Target, a GNAT family acetyltransferase from Caenispirillum: MPGAGTPGPVCLRAVEDVGRAALLAVRVAPHQARFVPDVAATLDEAAAMPEVHLRAVCLANREPPVVVGLLMYALDRDDRAPWIYRLLIDRDHQGKGLGGEALEAAVAELARAYPLRPAVYIGVRPENAEARALYARHGFEPDGRRVDGDIVLRRVVRER

Starting design, a 63-residue minibinder: MKKITMRIENVGELEKGLAPRLIRRYVKASDAGDEAEMAESVKALRKLKVKVKRRGDYVEVEL

Here is the predicted structure of the unmutated complex.
């Protein structure tokens, strides 16, 4: 059965294991650049905020690793809830369902990292129709808030 | 170097990744008199090449 016995097409790896050059080769697509900072900026943000965690999104079962994206997440200090702060897929690897696979891997990572928290959150610009459609397909629903111009979306990962 | 004066509620318009979140931390710390959190927030913002100064309901932001 897919999922339980078959690993997905991506995996999350420690950024230390893939090397800085491979991460910096990940490029934001031009149509997404107005919504999301690039990898260099993301690395600077993570270095500035000790609560932030980074993971390289890689193609599964590849050695040497093939980095196709970057995940940034945290237990948000204001919300006290798990948040995906950024999920990037390299522009040359888009259109293959890797964004959705990476999103599922990210949700699983946050659920494991924060086992007592019932939901995972992400923000999205109202005008970012592509990201909103992706998140909706993966069980994220508006929770009624706006933060810094983003629609706040929530996905339940545990009952209650 | 650009200098922008904006209302605190509008800092999300900066489109500078996590800088608006850090600016909100700075403002909340300022309101609470939390000197340590103010200093942490300013330090984080400076690593992102952002300077902030509170002016009542506004912030001055240098990018």
């Amino acid at each position: 059965m897919p999922g339980a016995g078959t690993p997905g097409p991506v995996c999350l790896r420690a950024v230390e294991d893939v090397g800085r050059a491979a991460l910096l080769a990940v490029r934001v697509a031009p149509h997404q650049a107005r919504f999301v900072p690039d990898v260099a900026a993301t690395l600077d943000e993570a270095a500035a905020m000790p609560e932030v965690h980074l993971r390289a999104v890689c193609l599964a079962n590849r050695e040497p690793p093939v980095v196709v994206g970057l995940l940034m997440y945290a237990l948000d200090r204001d919300d006290r809830a798990p948040w995906i702060y950024r999920l990037l897929i390299d522009r040359d690897h888009q259109g293959k369902g890797l964004g959705g696979e990476a999103l599922e891997a990210a949700v699983a990572e946050l659920a494991r990292a924060y086992p007592l928290r019932p939901a995972v959150y992400i923000g999205v610009r109202p005008e970012n129709a592509e990201a909103r459609a992706l998140y909706a397909r993966h069980g994220f629903e508006p929770d009624g808030r706006r933060v810094d111009g983003d629609i706040v979306l929530r996905r339940v990962v545990r009952e209650r | 170097m650009k200098k922008i004066t904006m209302r605190i509620e509008n800092v999300g318009e900066l489109e500078k990744g996590l800088a608006p979140r850090l600016i909100r931390r700075y403002v909340k710390a300022s309101d609470a008199g939390d000197e340590a959190e103010m200093a942490e927030s300013v330090k984080a913002l400076r690593k992102l090449k952002v300077k902030v100064k509170r002016r009542g309901d506004y912030v001055e932001v240098e990018l």

The site on the target has a hydrophobic patch formed by Met49, Met72 and Tyr85, beside a helix bearing Asp44, Glu45 and Ala48. Around it lie the acidic Glu51, Asp76, Asp78 and Asp148, and the basic Arg77 and Arg125. The binder meets this surface with a loop and two helices.

All structures and binding effects described here are predicted, and none is measured. Each mutant carries swaps in the binder and is compared with the reference, the best design so far, which is initially the starting design.

Q: What does Lys16→Leu + Leu18→Ile do in the binder's loop?

A: The mutant underperforms in silico. Position 16 only grazes target Glu45 with either side chain. Binder Leu18 rests against target Glu45, Met49, Met72 and Tyr85, with a backbone hydrogen bond to Glu45. Isoleucine keeps that bond but loses Met72, perhaps because branching nearer the backbone fits the patch less well.

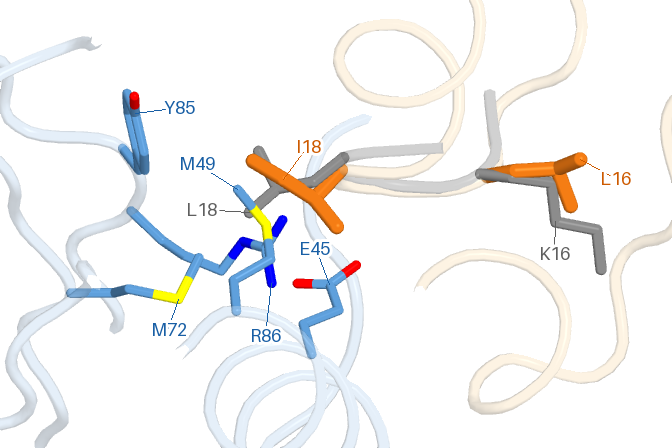
Leu18→Ile and Lys16→Leu, with old side chains gray, new ones orange, and target residues including Glu45, Met49, Met72 and Tyr85 blue. The close-ups each come from a single predicted structure, whose polar contacts are dashed; some don't hold up in repeat predictions, and the text doesn't count them.

Q: How does Glu37→Gln + Glu40→Leu + Ala44→Thr, all in the second helix, fare?

A: It underperforms the reference in silico. Neutral Gln37 gives up the salt bridge to target Arg77. Position 40 still only brushes that arginine, and position 44 stays against target Ala48. Meanwhile, target Asp78 changes partners from binder Lys28 to Arg25. The lost bridge at position 37 is a plausible cost, though it is not tested alone.

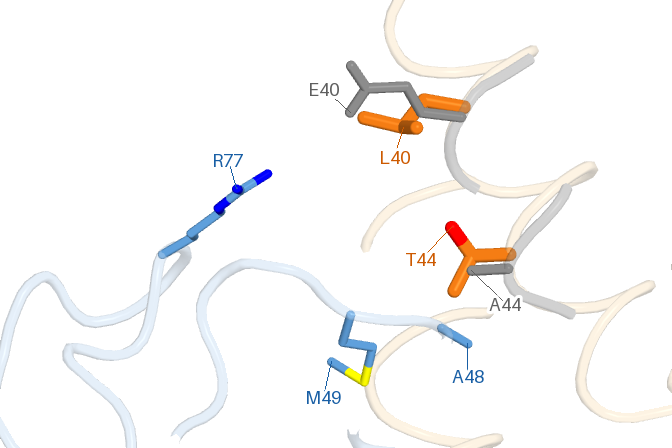
Ala44→Thr and Glu40→Leu beside target Ala48, Met49 and Arg77.

Q: What about Gly17→Leu + Leu22→Met, in the loop and first helix?

A: This mutant underperforms by a wide margin in silico, and its bound position is uncertain. In the reference, binder Gly17 lightly touches target Pro37, Glu45 and Arg86, while binder Leu22 leans on target Met49. Leucine may need more room than position 17 offers, or disfavor a backbone shape that glycine allows.

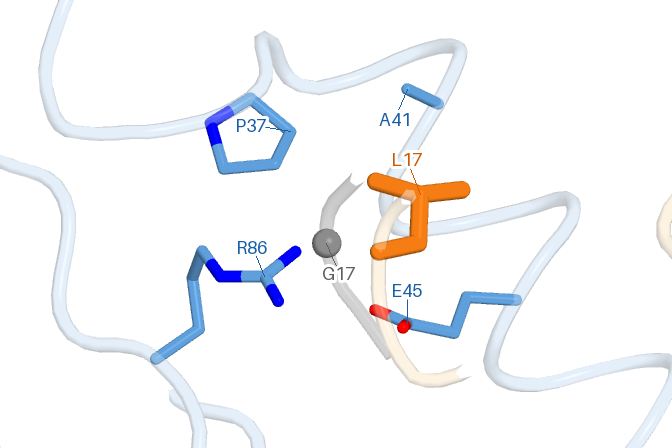
Gly17→Leu among target Pro37, Ala41, Glu45 and Arg86.

Q: What follows from Leu18→Lys + Arg21→Asn, also in the loop and first helix?

A: In silico it underperforms severely, with no reliable placement on the target. Lysine brings a charge to the hydrophobic patch. Asparagine, short and neutral, cannot reproduce binder Arg21's salt bridge to target Asp76 and offers less surface to target Tyr85. Either change could account for the drop.

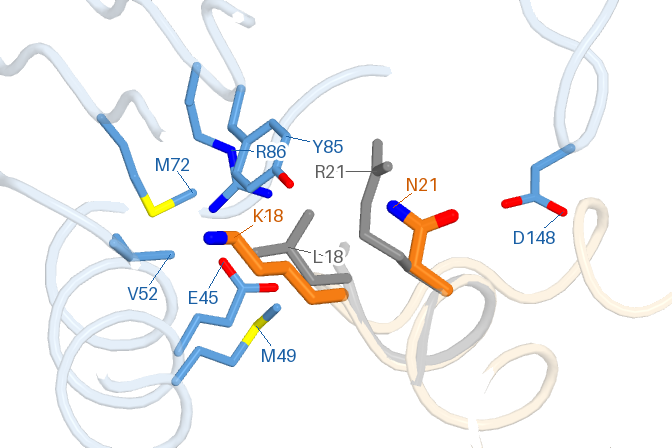
Leu18→Lys and Arg21→Asn laid onto the reference pose, near target Met49, Met72 and Tyr85.

Q: How does the first helix take Pro20→Met + Arg25→Asn?

A: The mutant greatly underperforms in silico and cannot be placed with confidence. In the reference, binder Pro20 lies against target Asp148, and binder Arg25 pairs with target Glu51 while resting on target Arg77 despite their shared charge. Losing that pairing may matter, as may losing a rigid proline near the helix's start.

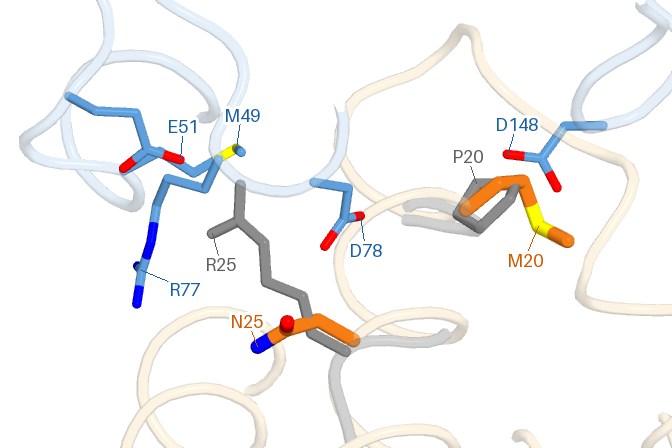
Arg25→Asn and Pro20→Met laid onto the reference pose, near target Glu51, Arg77 and Asp148.

Q: And Pro20→Ile + Lys28→Arg, in the same helix?

A: This pair underperforms in silico. Both positions keep their partners: 20 touches target Asp148, and 28 forms a salt bridge with target Asp78. However, binder Gly12 loses its backbone hydrogen bond to target Arg125, which suggests that replacing the proline may shift the preceding loop.

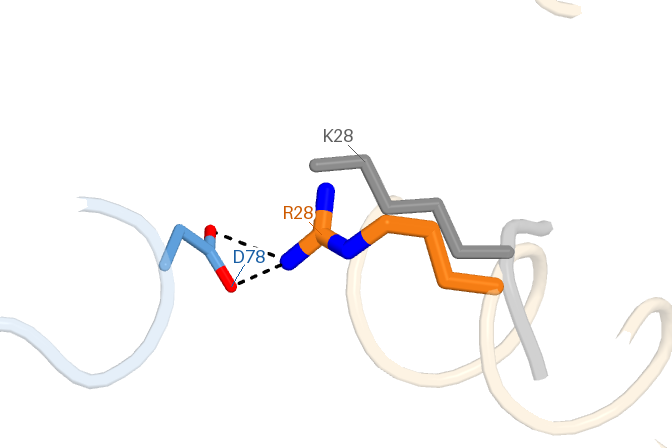
Lys28→Arg beside target Asp78.

Q: What happens with Glu15→Arg + Lys47→Ile, in the loop and second helix?

A: The mutant outperforms in silico and becomes the reference. Binder Glu15 only skims target Arg34 and Arg125, whereas Arg15 forms a salt bridge with target Glu127, albeit close to the positive Arg125. Position 47 stays on target Ala48, whose methyl group may suit isoleucine better than lysine. Either swap could supply the gain.

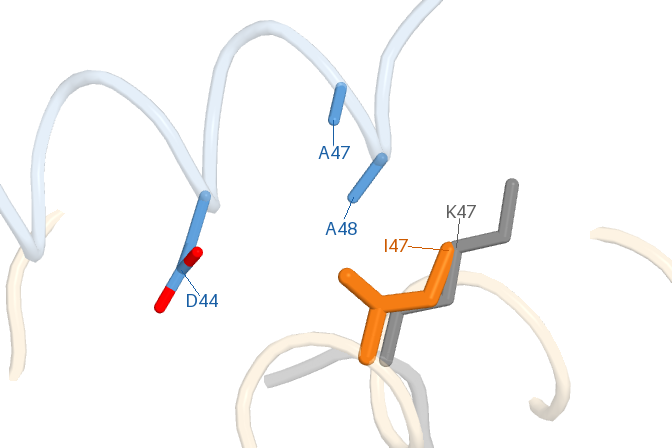
Lys47→Ile beside target Asp44, Ala47 and Ala48.

Q: How does Arg15→Phe + Leu18→Lys + Leu22→Met compare with this reference?

A: It underperforms heavily in silico. Binder Phe15 loses the bridge to target Glu127 and finds no lasting partner, while Met22 keeps the contact with target Met49. Binder Lys18 loses target Met72 and brings its charge near target Arg86. Both mutants containing Lys18 fall steeply, suggesting that this patch accommodates a positive charge poorly.

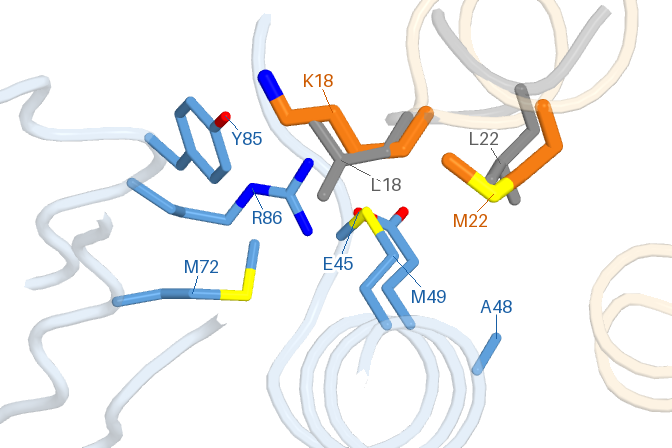
Leu18→Lys and Leu22→Met with target Met49, Met72, Tyr85 and Arg86.

Q: What does Arg15→Asn + Lys28→Arg do?

A: It roughly matches the reference in silico and is not carried forward. Binder Asn15 gives up the bridge to target Glu127, while Arg28 turns a glancing contact with target Asp78 into a salt bridge. The changes may cancel, or neither bridge may count for much.

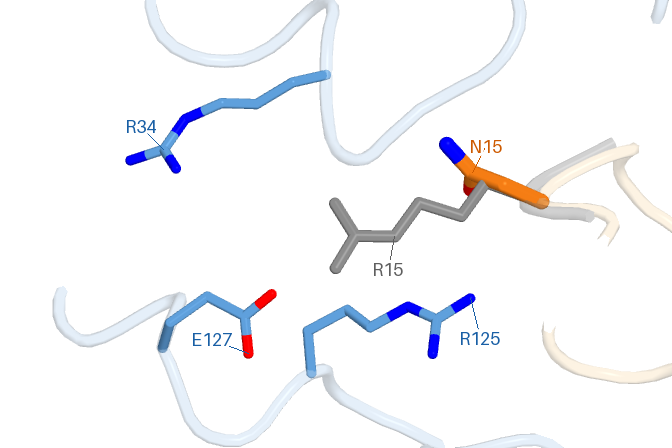
Arg15→Asn near target Arg34, Arg125 and Glu127.

Q: What comes of Arg25→Leu + Ile47→Trp + Leu48→Thr, across both helices?

A: The result underperforms sharply in silico, without a trustworthy bound arrangement. Leucine at 25 cannot pair with target Glu51. Tryptophan adds bulk where binder Ile47 meets target Ala48, and threonine shrinks the side chain at 48 that covers target Asp44, Glu45 and Ala48. All three are plausible liabilities.

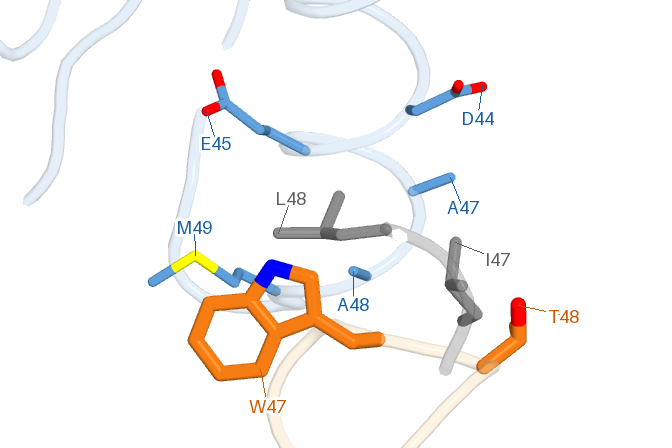
Leu48→Thr and Ile47→Trp laid onto the reference pose, near target Asp44, Glu45 and Ala48.

Q: How does the loop respond to Arg15→Glu + Leu18→Asp?

A: In silico the mutant underperforms by far, and no dependable pose emerges. Glu15 simply restores the binder's starting residue, so suspicion falls mainly on Asp18. It would put a short, negative side chain against the hydrophobic patch, next to the target's own negative Glu45.

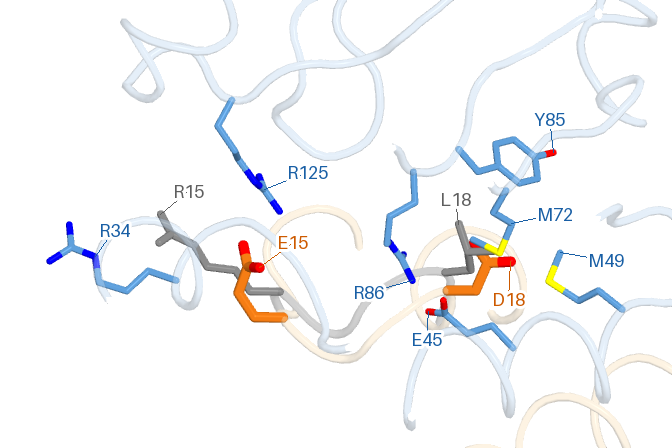
Leu18→Asp and Arg15→Glu laid onto the reference pose, near target Glu45, Met49, Tyr85 and Arg125.

Q: What about Gly12→Tyr + Leu48→Asn, in the loop and second helix?

A: It underperforms drastically in silico, leaving its placement unresolved. Binder Gly12 sits just within reach of target Arg125 and Asp148, where a tyrosine ring might crowd the loop. Polar Asn48 is probably a poor substitute for leucine's packing along the target helix.

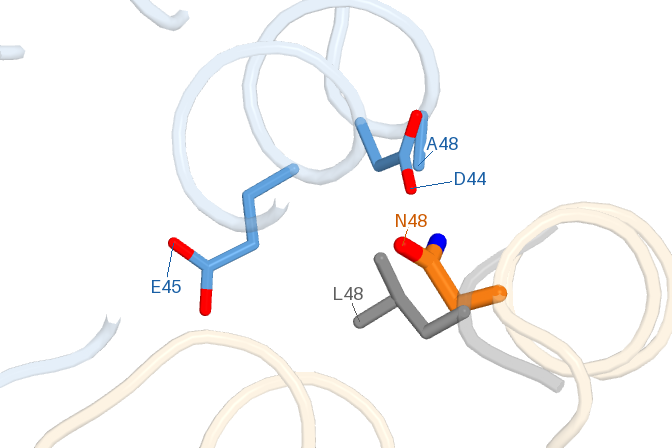
Leu48→Asn laid onto the reference pose, near target Asp44, Glu45 and Ala48.

Q: What is the effect of Ile23→Leu + Arg24→Lys + Leu48→Ile, in the two helices?

A: This mutant outperforms in silico, so all three swaps enter the reference. Position 23 has no stable target contact either way, and Lys24 keeps the bridge to target Asp148. Binder Ile48 holds target Asp44 and Glu45 but leaves Ala48.

The new contacts appear elsewhere. Binder Arg15 hydrogen-bonds to the backbone of target Asp148, binder Arg21 hydrogen-bonds to target Tyr85, and binder Lys49 pairs with target Asp44. These conservative swaps may help by subtly reseating the binder.

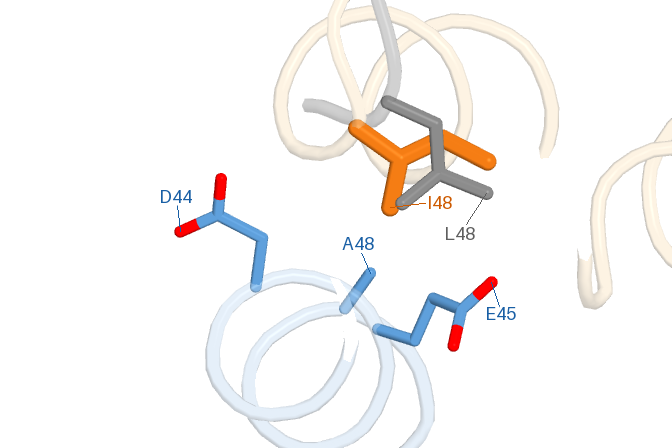
Leu48→Ile beside target Asp44, Glu45 and Ala48.

Q: How does Arg15→Lys + Leu18→Ile fare?

A: It underperforms the new reference by a large margin in silico. Lys15 loses arginine's packing on target Arg125, its hydrogen bond to Asp148 and its salt bridge to Asp150, yet remains near Arg125's positive charge. Binder Ile18 loses target Met72 and Tyr85. Preserving charge and hydrophobicity does not guarantee the same fit.

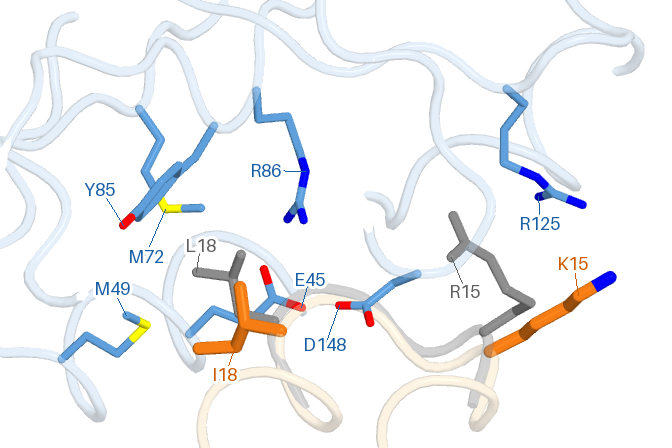
Leu18→Ile and Arg15→Lys with target Met72, Tyr85, Arg125 and Asp148.

Q: What results from Gly17→Ala + Arg25→Tyr?

A: The mutant strongly underperforms in silico and has no convincing docked position. Tyrosine cannot form the salt bridge to target Glu51, and even a methyl group at 17 may strain the loop. Every mutant altering either position falls far, although always with other swaps present.

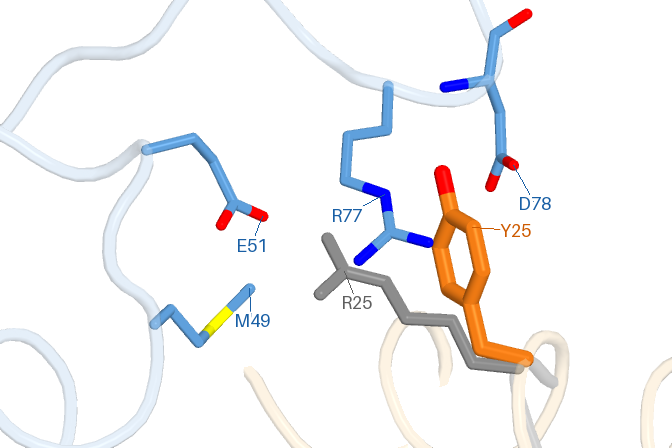
Arg25→Tyr laid onto the reference pose, near target Met49, Glu51, Arg77 and Asp78.

Q: What does Pro20→Ser + Lys24→Arg + Ile47→Lys do?

A: In silico, it underperforms greatly. Binder Ser20 adds a hydrogen bond to target Asp148, binder Arg24 and Lys28 gain bridges to target Asp78, and Lys47 still meets target Ala48. Against that, binder Arg21 loses its hydrogen bond to target Tyr85, and binder Ile48 leaves target Asp44. These contacts do not explain so large a drop; proline's rigidity and isoleucine's hydrophobicity may be missed.

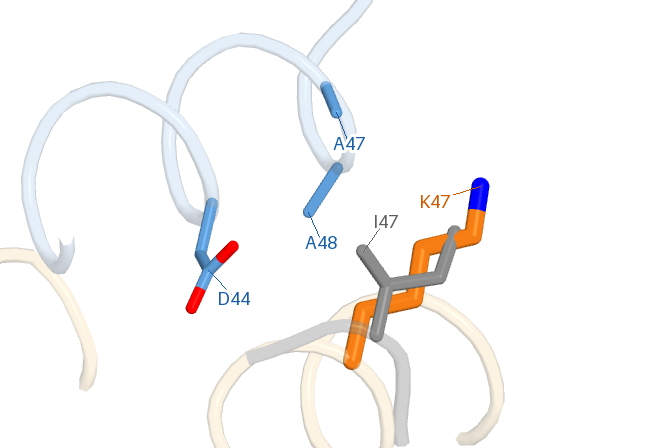
Ile47→Lys beside target Asp44, Ala47 and Ala48.

Q: What happens with Lys24→Arg + Glu40→Lys, one swap in each helix?

A: The pair outperforms in silico and is kept. Arginine's broad charged tip bridges target Asp78 as well as Asp148, where lysine reaches only the latter. Binder Pro20 settles against target Asp148, while binder Arg15 loses its hydrogen bond there. Position 40 has no lasting contact before or after, but a positive charge may suit this largely acidic site, so the credit cannot go to Arg24 alone.

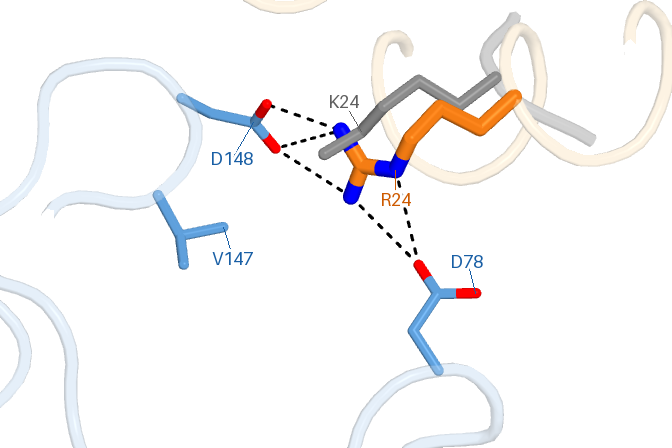
Lys24→Arg with target Asp78, Val147 and Asp148.

That mutant is the best design overall and far outperforms the start in silico, with a confidently predicted interface. Position 24 is back to its original arginine, so the net change is Glu15→Arg + Ile23→Leu + Glu40→Lys + Lys47→Ile + Leu48→Ile.

Final design: MKKITMRIENVGELRKGLAPRLLRRYVKASDAGDEAEMAKSVKALRIIKVKVKRRGDYVEVEL

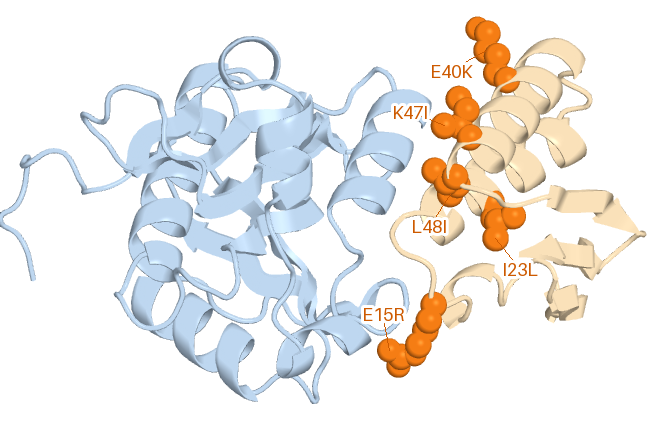
The whole final complex, with the target pale blue, the binder pale orange, and side chains that differ from the start as orange spheres.

Against this target, the predictions favor a closely fitted hydrophobic center bordered by positive charges. Binder Leu18 covers target Met49, Met72 and Tyr85, with binder Leu22 alongside. In the binder's second helix, nonpolar Ala44, Ile47 and Ile48 lie along the target helix.

Around that center, long basic side chains on the binder meet the target's acids: Arg21 with Asp76, Arg24 with Asp78 and Asp148, Arg25 with Glu51, Lys28 with Asp78, and Lys49 with Asp44. Binder Glu37 supplies the opposite charge for target Arg77. Arginine is retained at binder position 15, though its partners vary and asparagine does about as well when combined with Arg28.

Because swaps are always tested together, the cautions are inferences. The predictions favor keeping the binder's Gly12, Gly17 and Pro20, probably for backbone shape and clearance. They disfavor charged residues or isoleucine at 18, neutral replacements at 21 or 25, and small polar side chains at 48.